# Nanobody swaps against an EthD domain-containing protein

The target is an EthD domain-containing protein from Coleophoma.

Target sequence: MGVQMVVTIWRKDGMSREEFIDYWTKIHAPKLMNSVPALKKYVTKYTQHPLKSVETTSSEEPDGVAVFTADSKEDLDMVFQSKEFFEHVAPDNENYVKEMKTIILSDDEMVTVYERDPK

Starting nanobody (both chains are numbered sequentially): EVQLVESGGGTVQPGGSLRLSCEVSGTLYLDYVQGWDRQAPGKQRELVATIWFAGDGEYADSVKGRFAISRDKDKNTVYLEMNNLKPEDTAVYYCDVHPMPDGFVGYRQSWGQGTQVTVSS

Structure prediction before any mutation:
């Protein structure tokens, strides 16, 4: 089924969790969608997952996860190794991100432990 | 970790040609924006060429029409073909990589040890 790029995000120091979520969802994501033509061509699904935490004073916990689904790593590279992403989107991270960590999950290396049969 | 090994430098006369190679090793799922920089003695490091994943190259004005960047994805190698070399092209040439997922913040750039290109009559 392809690959998923999973990006774990820690908010910028001095930014409240609410400010982070607003910027990420209302400013950053639209900039990505509008500035990188390759995204809609090669990414099949993009979701944002604000993390729900009862502890709001610790900066050690991540604040969100972004997931990009594509048919292949090459399709992700067409998006995230593009001129448009590099020039218009990546610099915007300075406005709301302290740190992010990215992993790629591949169906070729997936081990299914359980799956319910469909009815 | 990504490792970059540049090769192909040397000494040539003005008007000569060289082909630089940058072999990328290390097991990362994320390929990066790749390019070539150079630094001449007493000068600041400058961008020479960038290759985007789609294969299109972008060049500094000083080398347009003389240099060509290309990629062989099967060999994880980026090339810089340098033609009609001038004494002003004398520099240490560095291959670079921008690790984009972690580079979403800070544009972390990695580069190798460099390869010397000397153009002298």
């Amino acid at each position: 089924m392809g690959v998923q790029m999973v990006v774990t995000i820690w908010r910028k120091d001095g930014m409240s969790r609410e400010e982070f979520i607003d910027y990420w969802t209302k400013i950053h994501a639209p900039k990505l969608m509008n500035s990188v033509p390759a995204l809609k061509k090669y990414v099949t699904k993009y979701t944002q997952h604000p993390l729900k935490s009862v502890e709001t004073t610790s900066s050690e916990e991540p604040d969100g996860v972004a997931v990009f689904t594509a048919d292949s790593k090459e399709d992700l590279d067409m998006v995230f190794q593009s001129k448009e992403f590099f020039e218009h989107v990546a610099p915007d991270n300075e406005n709301y991100v302290k740190e992010m960590k990215t992993i790629i999950l591949s169906d070729d290396e997936m081990v299914t432990v359980y799956e319910r049969d469909p009815k | 970790e990504v490792q970059l090994v540049e090769s192909g430098g040397g000494t040539v006369q003005p008007g000569g040609s060289l082909r630089l190679s940058c072999e990328v090793s290390g097991t990362l799922y994320l390929d990066y924006v790749q390019g070539w920089d150079r630094q001449a003695p007493g000068k600041q490091r400058e961008l020479v060429a960038t290759i985007w994943f789609a294969g299109d190259g972008e060049y500094a004005d000083s080398v347009k029409g003389r240099f060509a960047i290309s990629r062989d994805k099967d060999k994880n190698t980026v090339y810089l073909e340098m033609n009609n070399l001038k004494p002003e092209d004398t520099a240490v040439y560095y291959c670079d990589v921008h690790p984009m997922p972690d580079g979403f913040v800070g544009y972390r750039q990695s580069w190798g040890q460099g390869t010397q290109v000397t153009v002298s009559s």

Every structure and binding outcome described here is computed rather than measured.

## W52Q and Y107M

Problem: The starting nanobody is the first parent. What happens when it receives W52Q in CDR2 and Y107M in CDR3?

Solution: The pair is predicted to destabilize the complex greatly. In the parent, W52 lies against target S82, K83 and F86, and Y107 against target F86 and A90. Without these two rings no reliable pose emerges, so the new contacts are unknown. The parent stays.

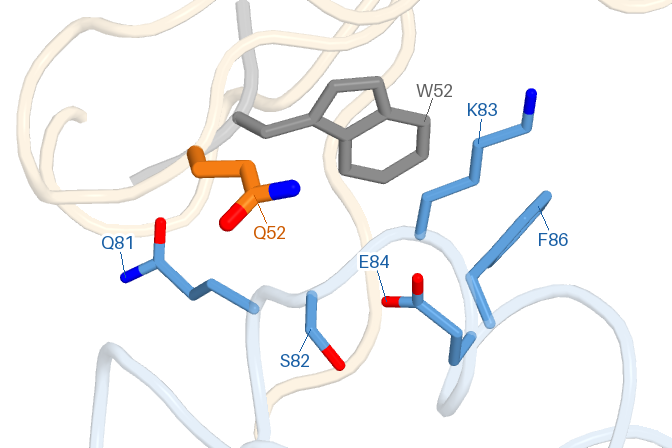
W52Q near target Q81, S82, K83, E84 and F86, with the old side chain gray, the new one orange and target residues blue. In every panel, a dashed line is a polar contact in that particular model; only those that persist from model to model count as bonds in the text.

## D31F and V105K

Problem: How does the parent fare with D31F in CDR1 and V105K in CDR3?

Solution: The modelled interface improves greatly, and this design becomes the parent. D31 forms a salt bridge with target K73 but sits near the like-charged D77. F31 instead nestles among target M5, K73, L76, D77, F80 and Q81. K105 gives up valine's contacts with target V97 and E99 and only grazes E94. Covering a largely hydrophobic patch with a ring is the likelier source of the gain, though neither swap is tested alone.

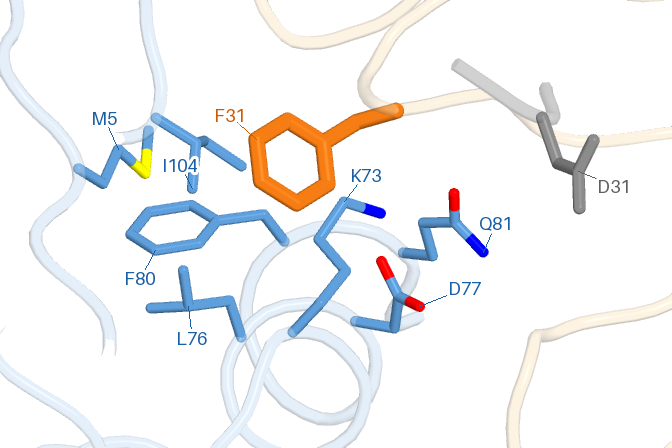
D31F among target M5, K73, L76, D77, F80, Q81 and I104, with the old binder overlaid on the new pose.

## Y32A and D102N

Problem: What follows from trimming a CDR1 ring with Y32A and removing a CDR3 charge with D102N?

Solution: These swaps are expected to hurt. A32 keeps the backbone hydrogen bond to target Q81, and N102 touches target E94, whereas D102 has no steady partner. The contacts do not explain the loss. Both swaps are dropped.

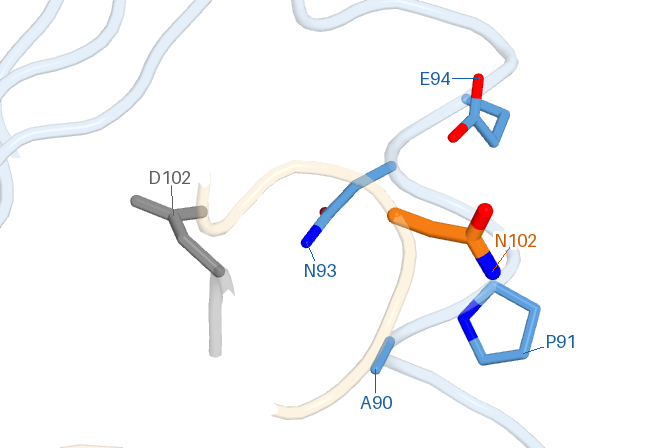
D102N near target A90, P91, N93 and E94, with the old binder overlaid on the new pose.

## F31E and W52Y

Problem: What is the effect of F31E in CDR1 together with W52Y in CDR2?

Solution: The pair is predicted to diminish binding, so the parent stays. E31 merely brushes target M5 and F80, leaving the patch that F31 covers. Y52 retains tryptophan's partners and adds target Q81. A charged group probably suits the hydrophobic patch poorly, but the smaller ring at 52 may also contribute.

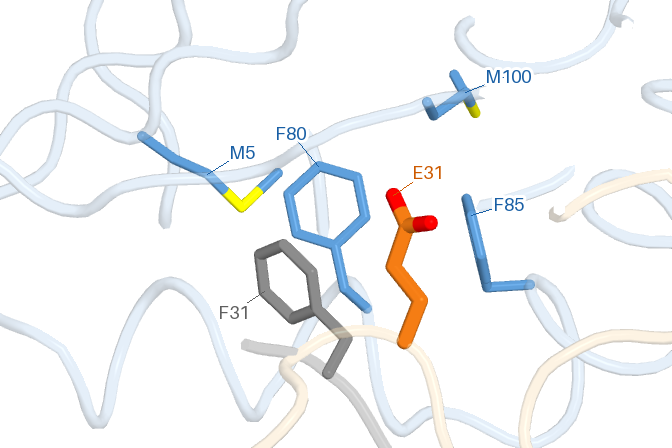
F31E near target M5, F80, F85 and M100, with the old binder overlaid on the new pose.

## M100I and F104G

Problem: How does the complex respond to M100I and F104G, both in CDR3?

Solution: The swaps are predicted to stabilize it, and this design becomes the parent. Binder I100 rests on target F85 and F86, as methionine does. F104 leans on target F86 and A90, whereas G104 only skims target K98, E99 and M100. Binder V33 gains contact with target F86. Removing the ring may let the loop settle around the more rigid isoleucine, but the two effects cannot be separated.

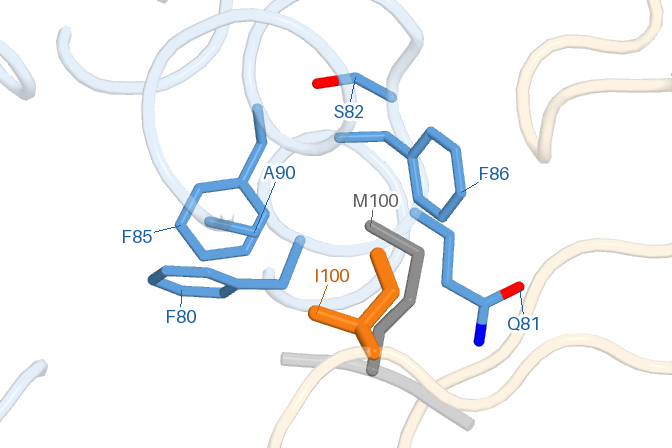
M100I near target F80, Q81, S82, F85, F86 and A90.

## W52Y and D56E

Problem: What do W52Y and D56E, both in CDR2, do to this parent?

Solution: The modelled interface deteriorates. Y52 still meets target S82, K83 and F86, but the longer E56 brings its negative charge near target E84. In CDR1, L30 loses its backbone hydrogen bond to target K73, and F31 loses target K73 and L76. Repulsion and a smaller ring are both plausible causes. Neither swap is kept.

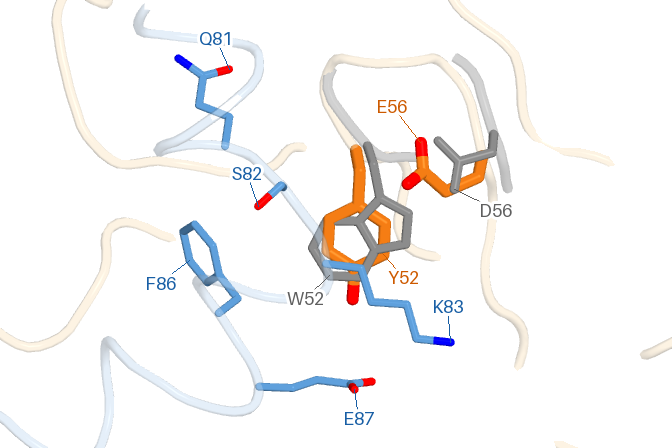
W52Y and D56E with target Q81, S82, K83, F86 and E87.

## L30I and K105V

Problem: What comes of pairing L30I in CDR1 with K105V, which restores the original CDR3 residue?

Solution: The combination is expected to hurt and is set aside. Like leucine, I30 makes a backbone hydrogen bond to target K73 and touches target T102 and I104. V105 adds contact with target E94, while this parent's lysine has no steady partner. These contacts offer no clear reason for the decline.

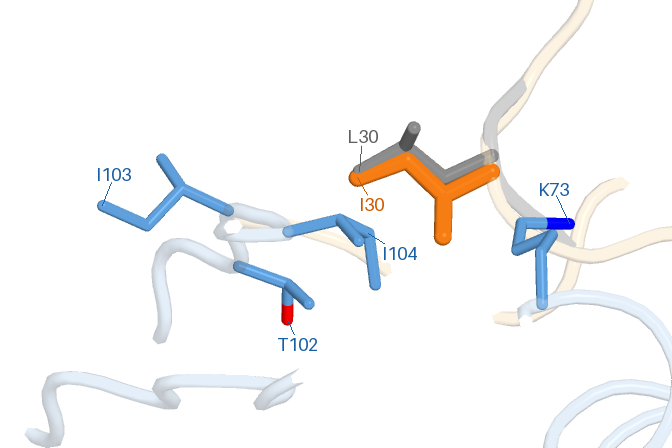
L30I near target K73, T102, I103 and I104.

## L30I and D56E

Problem: What if L30I is combined with D56E in CDR2?

Solution: This pair is predicted to destabilize the complex, and the parent stays. I30 leaves target T102 and I104, and its backbone hydrogen bond moves from target K73 to Q81. Binder F31 loses target K73, while E56 makes no lasting contact. Both designs with I30 fall behind, hinting that leucine's shape fits better, although each carries a second swap.

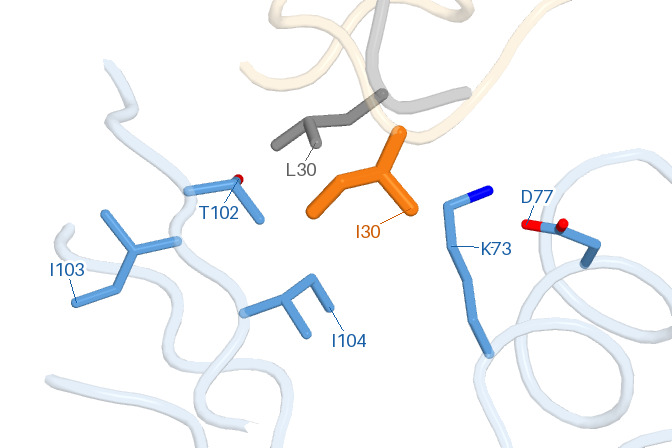
L30I near target K73, D77, T102, I103 and I104.

## Y32R and G106K

Problem: Y32R in CDR1 and G106K in CDR3 each add a positive charge. What results?

Solution: Predicted binding diminishes sharply, and both swaps are dropped. Y32 only grazes target Q81, whereas R32 presses against it and approaches the positive target K73. Binder L30 and F31 lose their hold on K73, and F31 also loses target L76. Position 106 has no steady contact either way. Repulsion may unsettle CDR1, or lysine may restrict a turn that glycine allows.

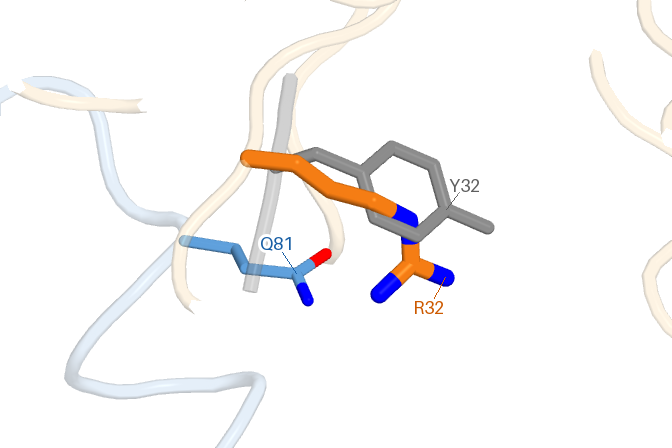
Y32R beside target Q81.

## W52H and G103N

Problem: How does the parent respond to W52H in CDR2 and G103N in CDR3?

Solution: The swaps are expected to hurt badly and are not kept. No dependable pose is found. Histidine is smaller and more polar than tryptophan, so it may cover target S82, K83 and F86 poorly. G103 only skims target E99 and M100, but its flexibility could matter to the loop.

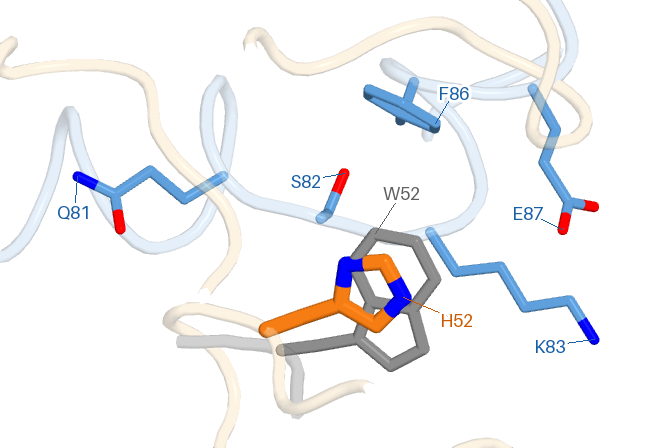
W52H near target Q81, S82, K83, F86 and E87, with the variant overlaid on the parent's pose.

## Y32Q and G104L

Problem: What happens with Y32Q in CDR1 and G104L in CDR3?

Solution: The modelled interface deteriorates severely, so the parent stays. Q32 brushes target Q81 much as tyrosine does, and L104 makes fuller contact with target M100 than glycine. However, binder L30 and F31 lose target K73, and F31 loses target L76. The added CDR3 contact apparently cannot make up for a loosened CDR1.

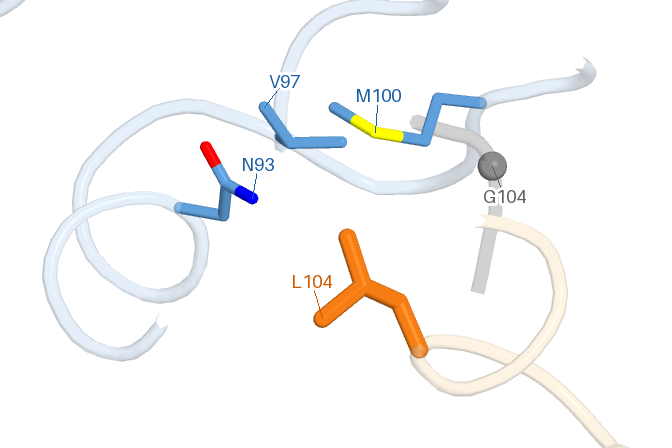
G104L near target N93, V97 and M100, with the old binder overlaid on the new pose.

## W52K and Y107W

Problem: What is the outcome of W52K in CDR2 with Y107W in CDR3?

Solution: The pair is predicted to destabilize the complex greatly and is discarded. The pose is too uncertain to assign contacts. Y107 has no steady partner in this parent, so suspicion falls mainly on K52, which puts a flexible, positive chain where a broad ring meets target K83 and F86.

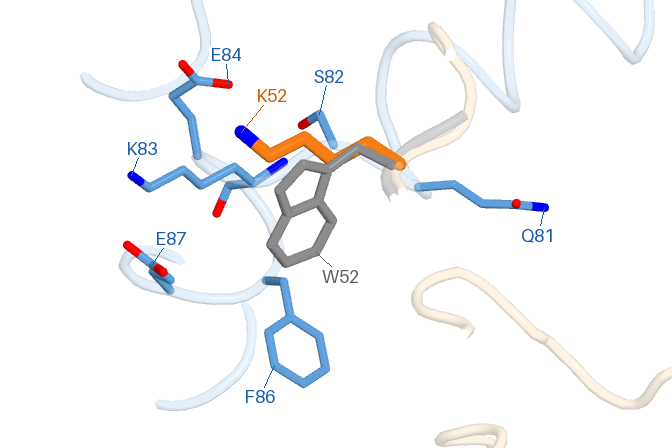
W52K near target Q81, S82, K83, E84, F86 and E87, with the variant overlaid on the parent's pose.

## E58L and Y107F

Problem: How do E58L in CDR2 and Y107F in CDR3 affect the parent?

Solution: They are predicted to diminish binding greatly, and neither is kept. E58 forms a salt bridge with target K83, although it also lies near the negative E87. L58 loses K83 and hardly reaches E87, while position 107 stays without a steady contact. Binder Y32 gains a backbone hydrogen bond to target Q81 and binder H98 meets target F86, but the lost salt bridge probably matters more.

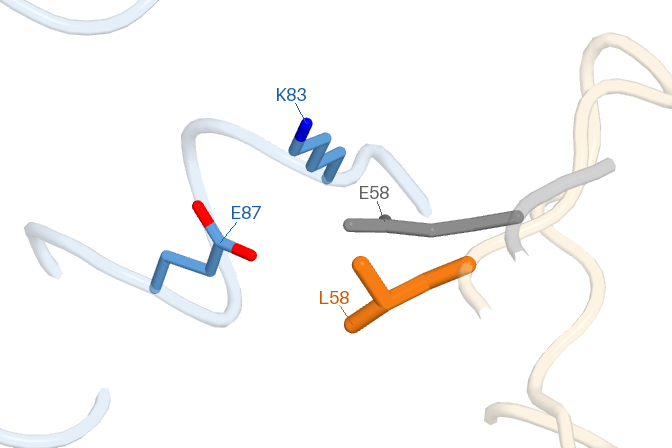
E58L near target K83 and E87.

## Y32L and F53L

Problem: Y32L in CDR1 and F53L in CDR2 each replace a ring with leucine. What follows?

Solution: The change is expected to hurt severely, and the parent stays. No trustworthy pose emerges. The parent's F53 spreads across target E74, D77, M78 and Q81, a helical surface that leucine may cover less well. Losing Y32 could also contribute, despite its light contact with the target.

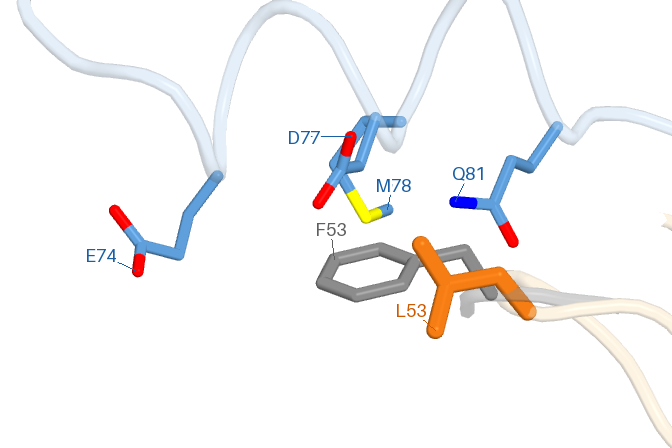
F53L near target E74, D77, M78 and Q81.

## L30F and A54I

Problem: What happens when L30F in CDR1 and A54I in CDR2 both add bulk?

Solution: The modelled interface deteriorates sharply, with no reliable pose, and both swaps are dropped. In the parent, L30 fits against target T102 and I104, and A54 against target M78. Either site may lack room for a larger side chain, but crowding remains an inference.

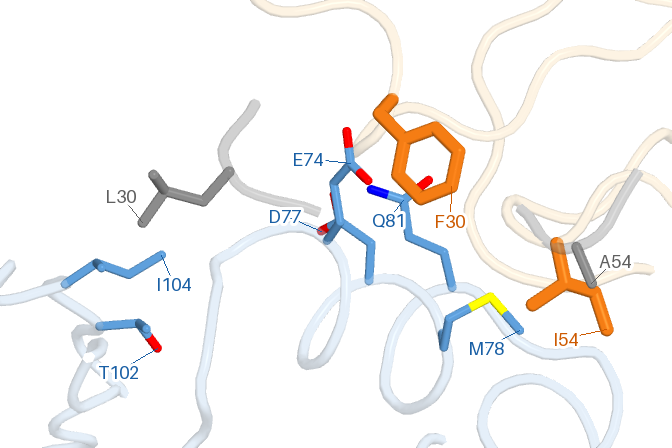
L30F and A54I with target E74, D77, M78, Q81, T102 and I104, with the variant overlaid on the parent's pose.

## W52F and F53S

Problem: How do the neighbouring CDR2 swaps W52F and F53S fare?

Solution: They are predicted to destabilize the complex and are not carried forward. F52 keeps tryptophan's partners. S53 retains the backbone-to-backbone hydrogen bond with target Q81 and adds hydrogen bonds to the backbone of target M78, Q81 and S82. Yet it no longer reaches target E74 or D77, and binder A54 loses target M78. The new bonds seem not to repay the lost aromatic surface.

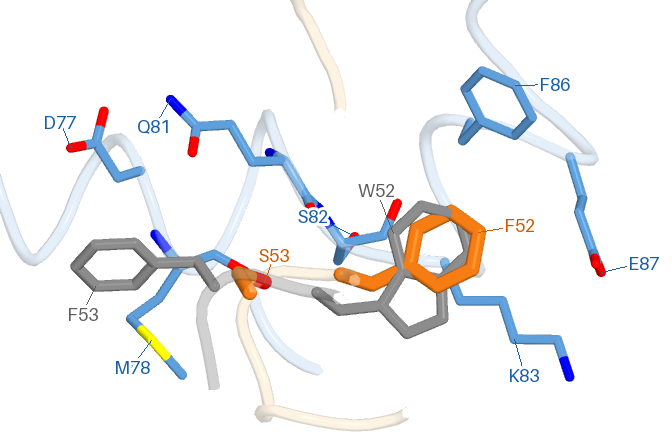
F53S and W52F with target D77, M78, Q81, S82, K83, F86 and E87.

## Y32R and I100P

Problem: What results from Y32R in CDR1 alongside I100P in CDR3?

Solution: The pair is expected to hurt, so the parent stays. The pose shifts, and binder P100 touches target F86 and A90 instead of F85 and F86. R32 again approaches target K73, and binder L30 and F31 lose their contacts with K73, and F31 with L76. Those losses also accompany Y32Q, so repulsion may not be the whole explanation. Tyrosine may help shape CDR1.

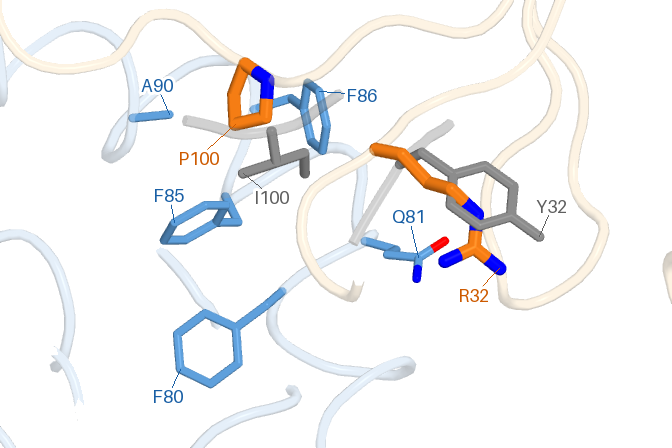
I100P and Y32R with target F80, Q81, F85, F86 and A90.

## V33F and D102Q

Problem: What do V33F in CDR1 and D102Q in CDR3 do?

Solution: Predicted binding is essentially unchanged, and the parent is retained. F33 meets target F86 as valine does, and Q102 lies more fully against target M100 than aspartate, while binder F31 loses target K73. The swaps may be tolerated individually, or their effects may cancel.

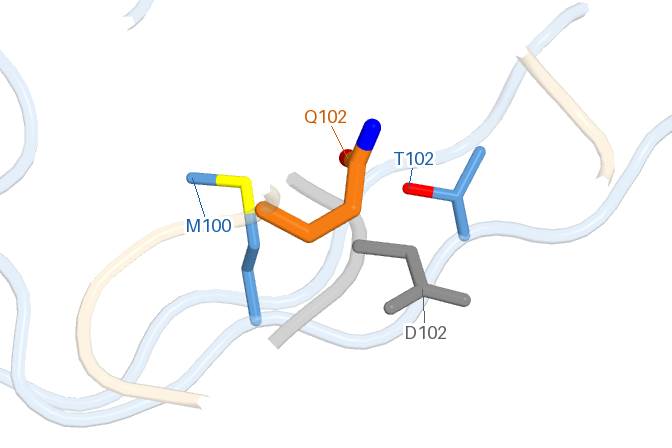
D102Q near target M100 and T102.

## F53D and P101L

Problem: How does the parent fare with F53D in CDR2 and P101L in CDR3?

Solution: The swaps are predicted to diminish binding greatly and are dropped. D53 keeps the backbone bond with target Q81 and adds another hydrogen bond to it, but loses target E74 and brings a like charge near target D77. Binder A54 loses target M78. L101 trades proline's contact with target A90 for target F85 and M100. Despite gains elsewhere, including a salt bridge from binder K73 to target D77, an acid probably suits this acidic helix poorly.

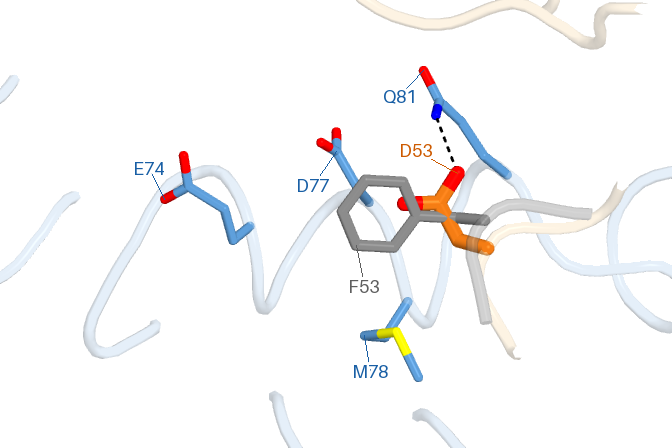
F53D near target E74, D77, M78 and Q81.

## The best design and what the target favors

The best design carries D31F, V105K, M100I and F104G. It is predicted to bind far better than the starting nanobody, with moderate confidence in the modelled interface.

Final sequence: EVQLVESGGGTVQPGGSLRLSCEVSGTLYLFYVQGWDRQAPGKQRELVATIWFAGDGEYADSVKGRFAISRDKDKNTVYLEMNNLKPEDTAVYYCDVHPIPDGGKGYRQSWGQGTQVTVSS

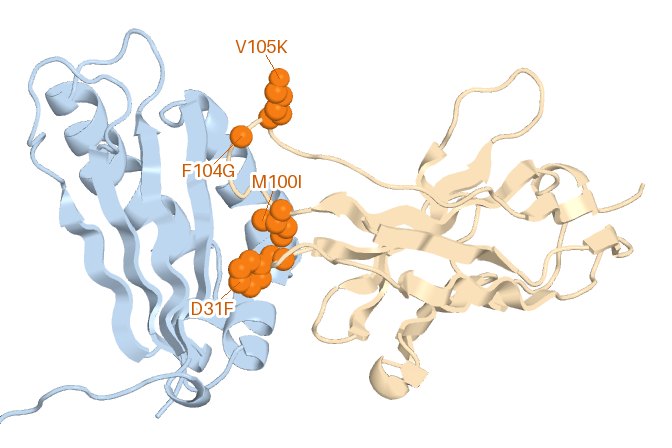
The whole final complex, with the target pale blue, the binder pale orange and side chains that differ from the start shown as orange spheres.

Because swaps come in pairs, preferences at single positions are inferred. The predictions favor aromatic residues at three binder positions: F31 in the patch around target M5, L76, F80 and I104, W52 against target S82, K83 and F86, and F53 along the helix from target E74 to Q81. Around them, they favor leucine at binder 30, a small residue at 54, and glutamate at 58 to pair with target K83. In CDR3, they favor isoleucine at 100 against target F85 and F86, proline at 101 against target A90, and glycine at 104. Y32 and K105 appear worth keeping despite little direct contact.

The predictions disfavor acids at binder 31 or 53, smaller or more polar residues at 52, added bulk at 30 and 54 together, and changes that pull CDR1 away from target K73 and L76.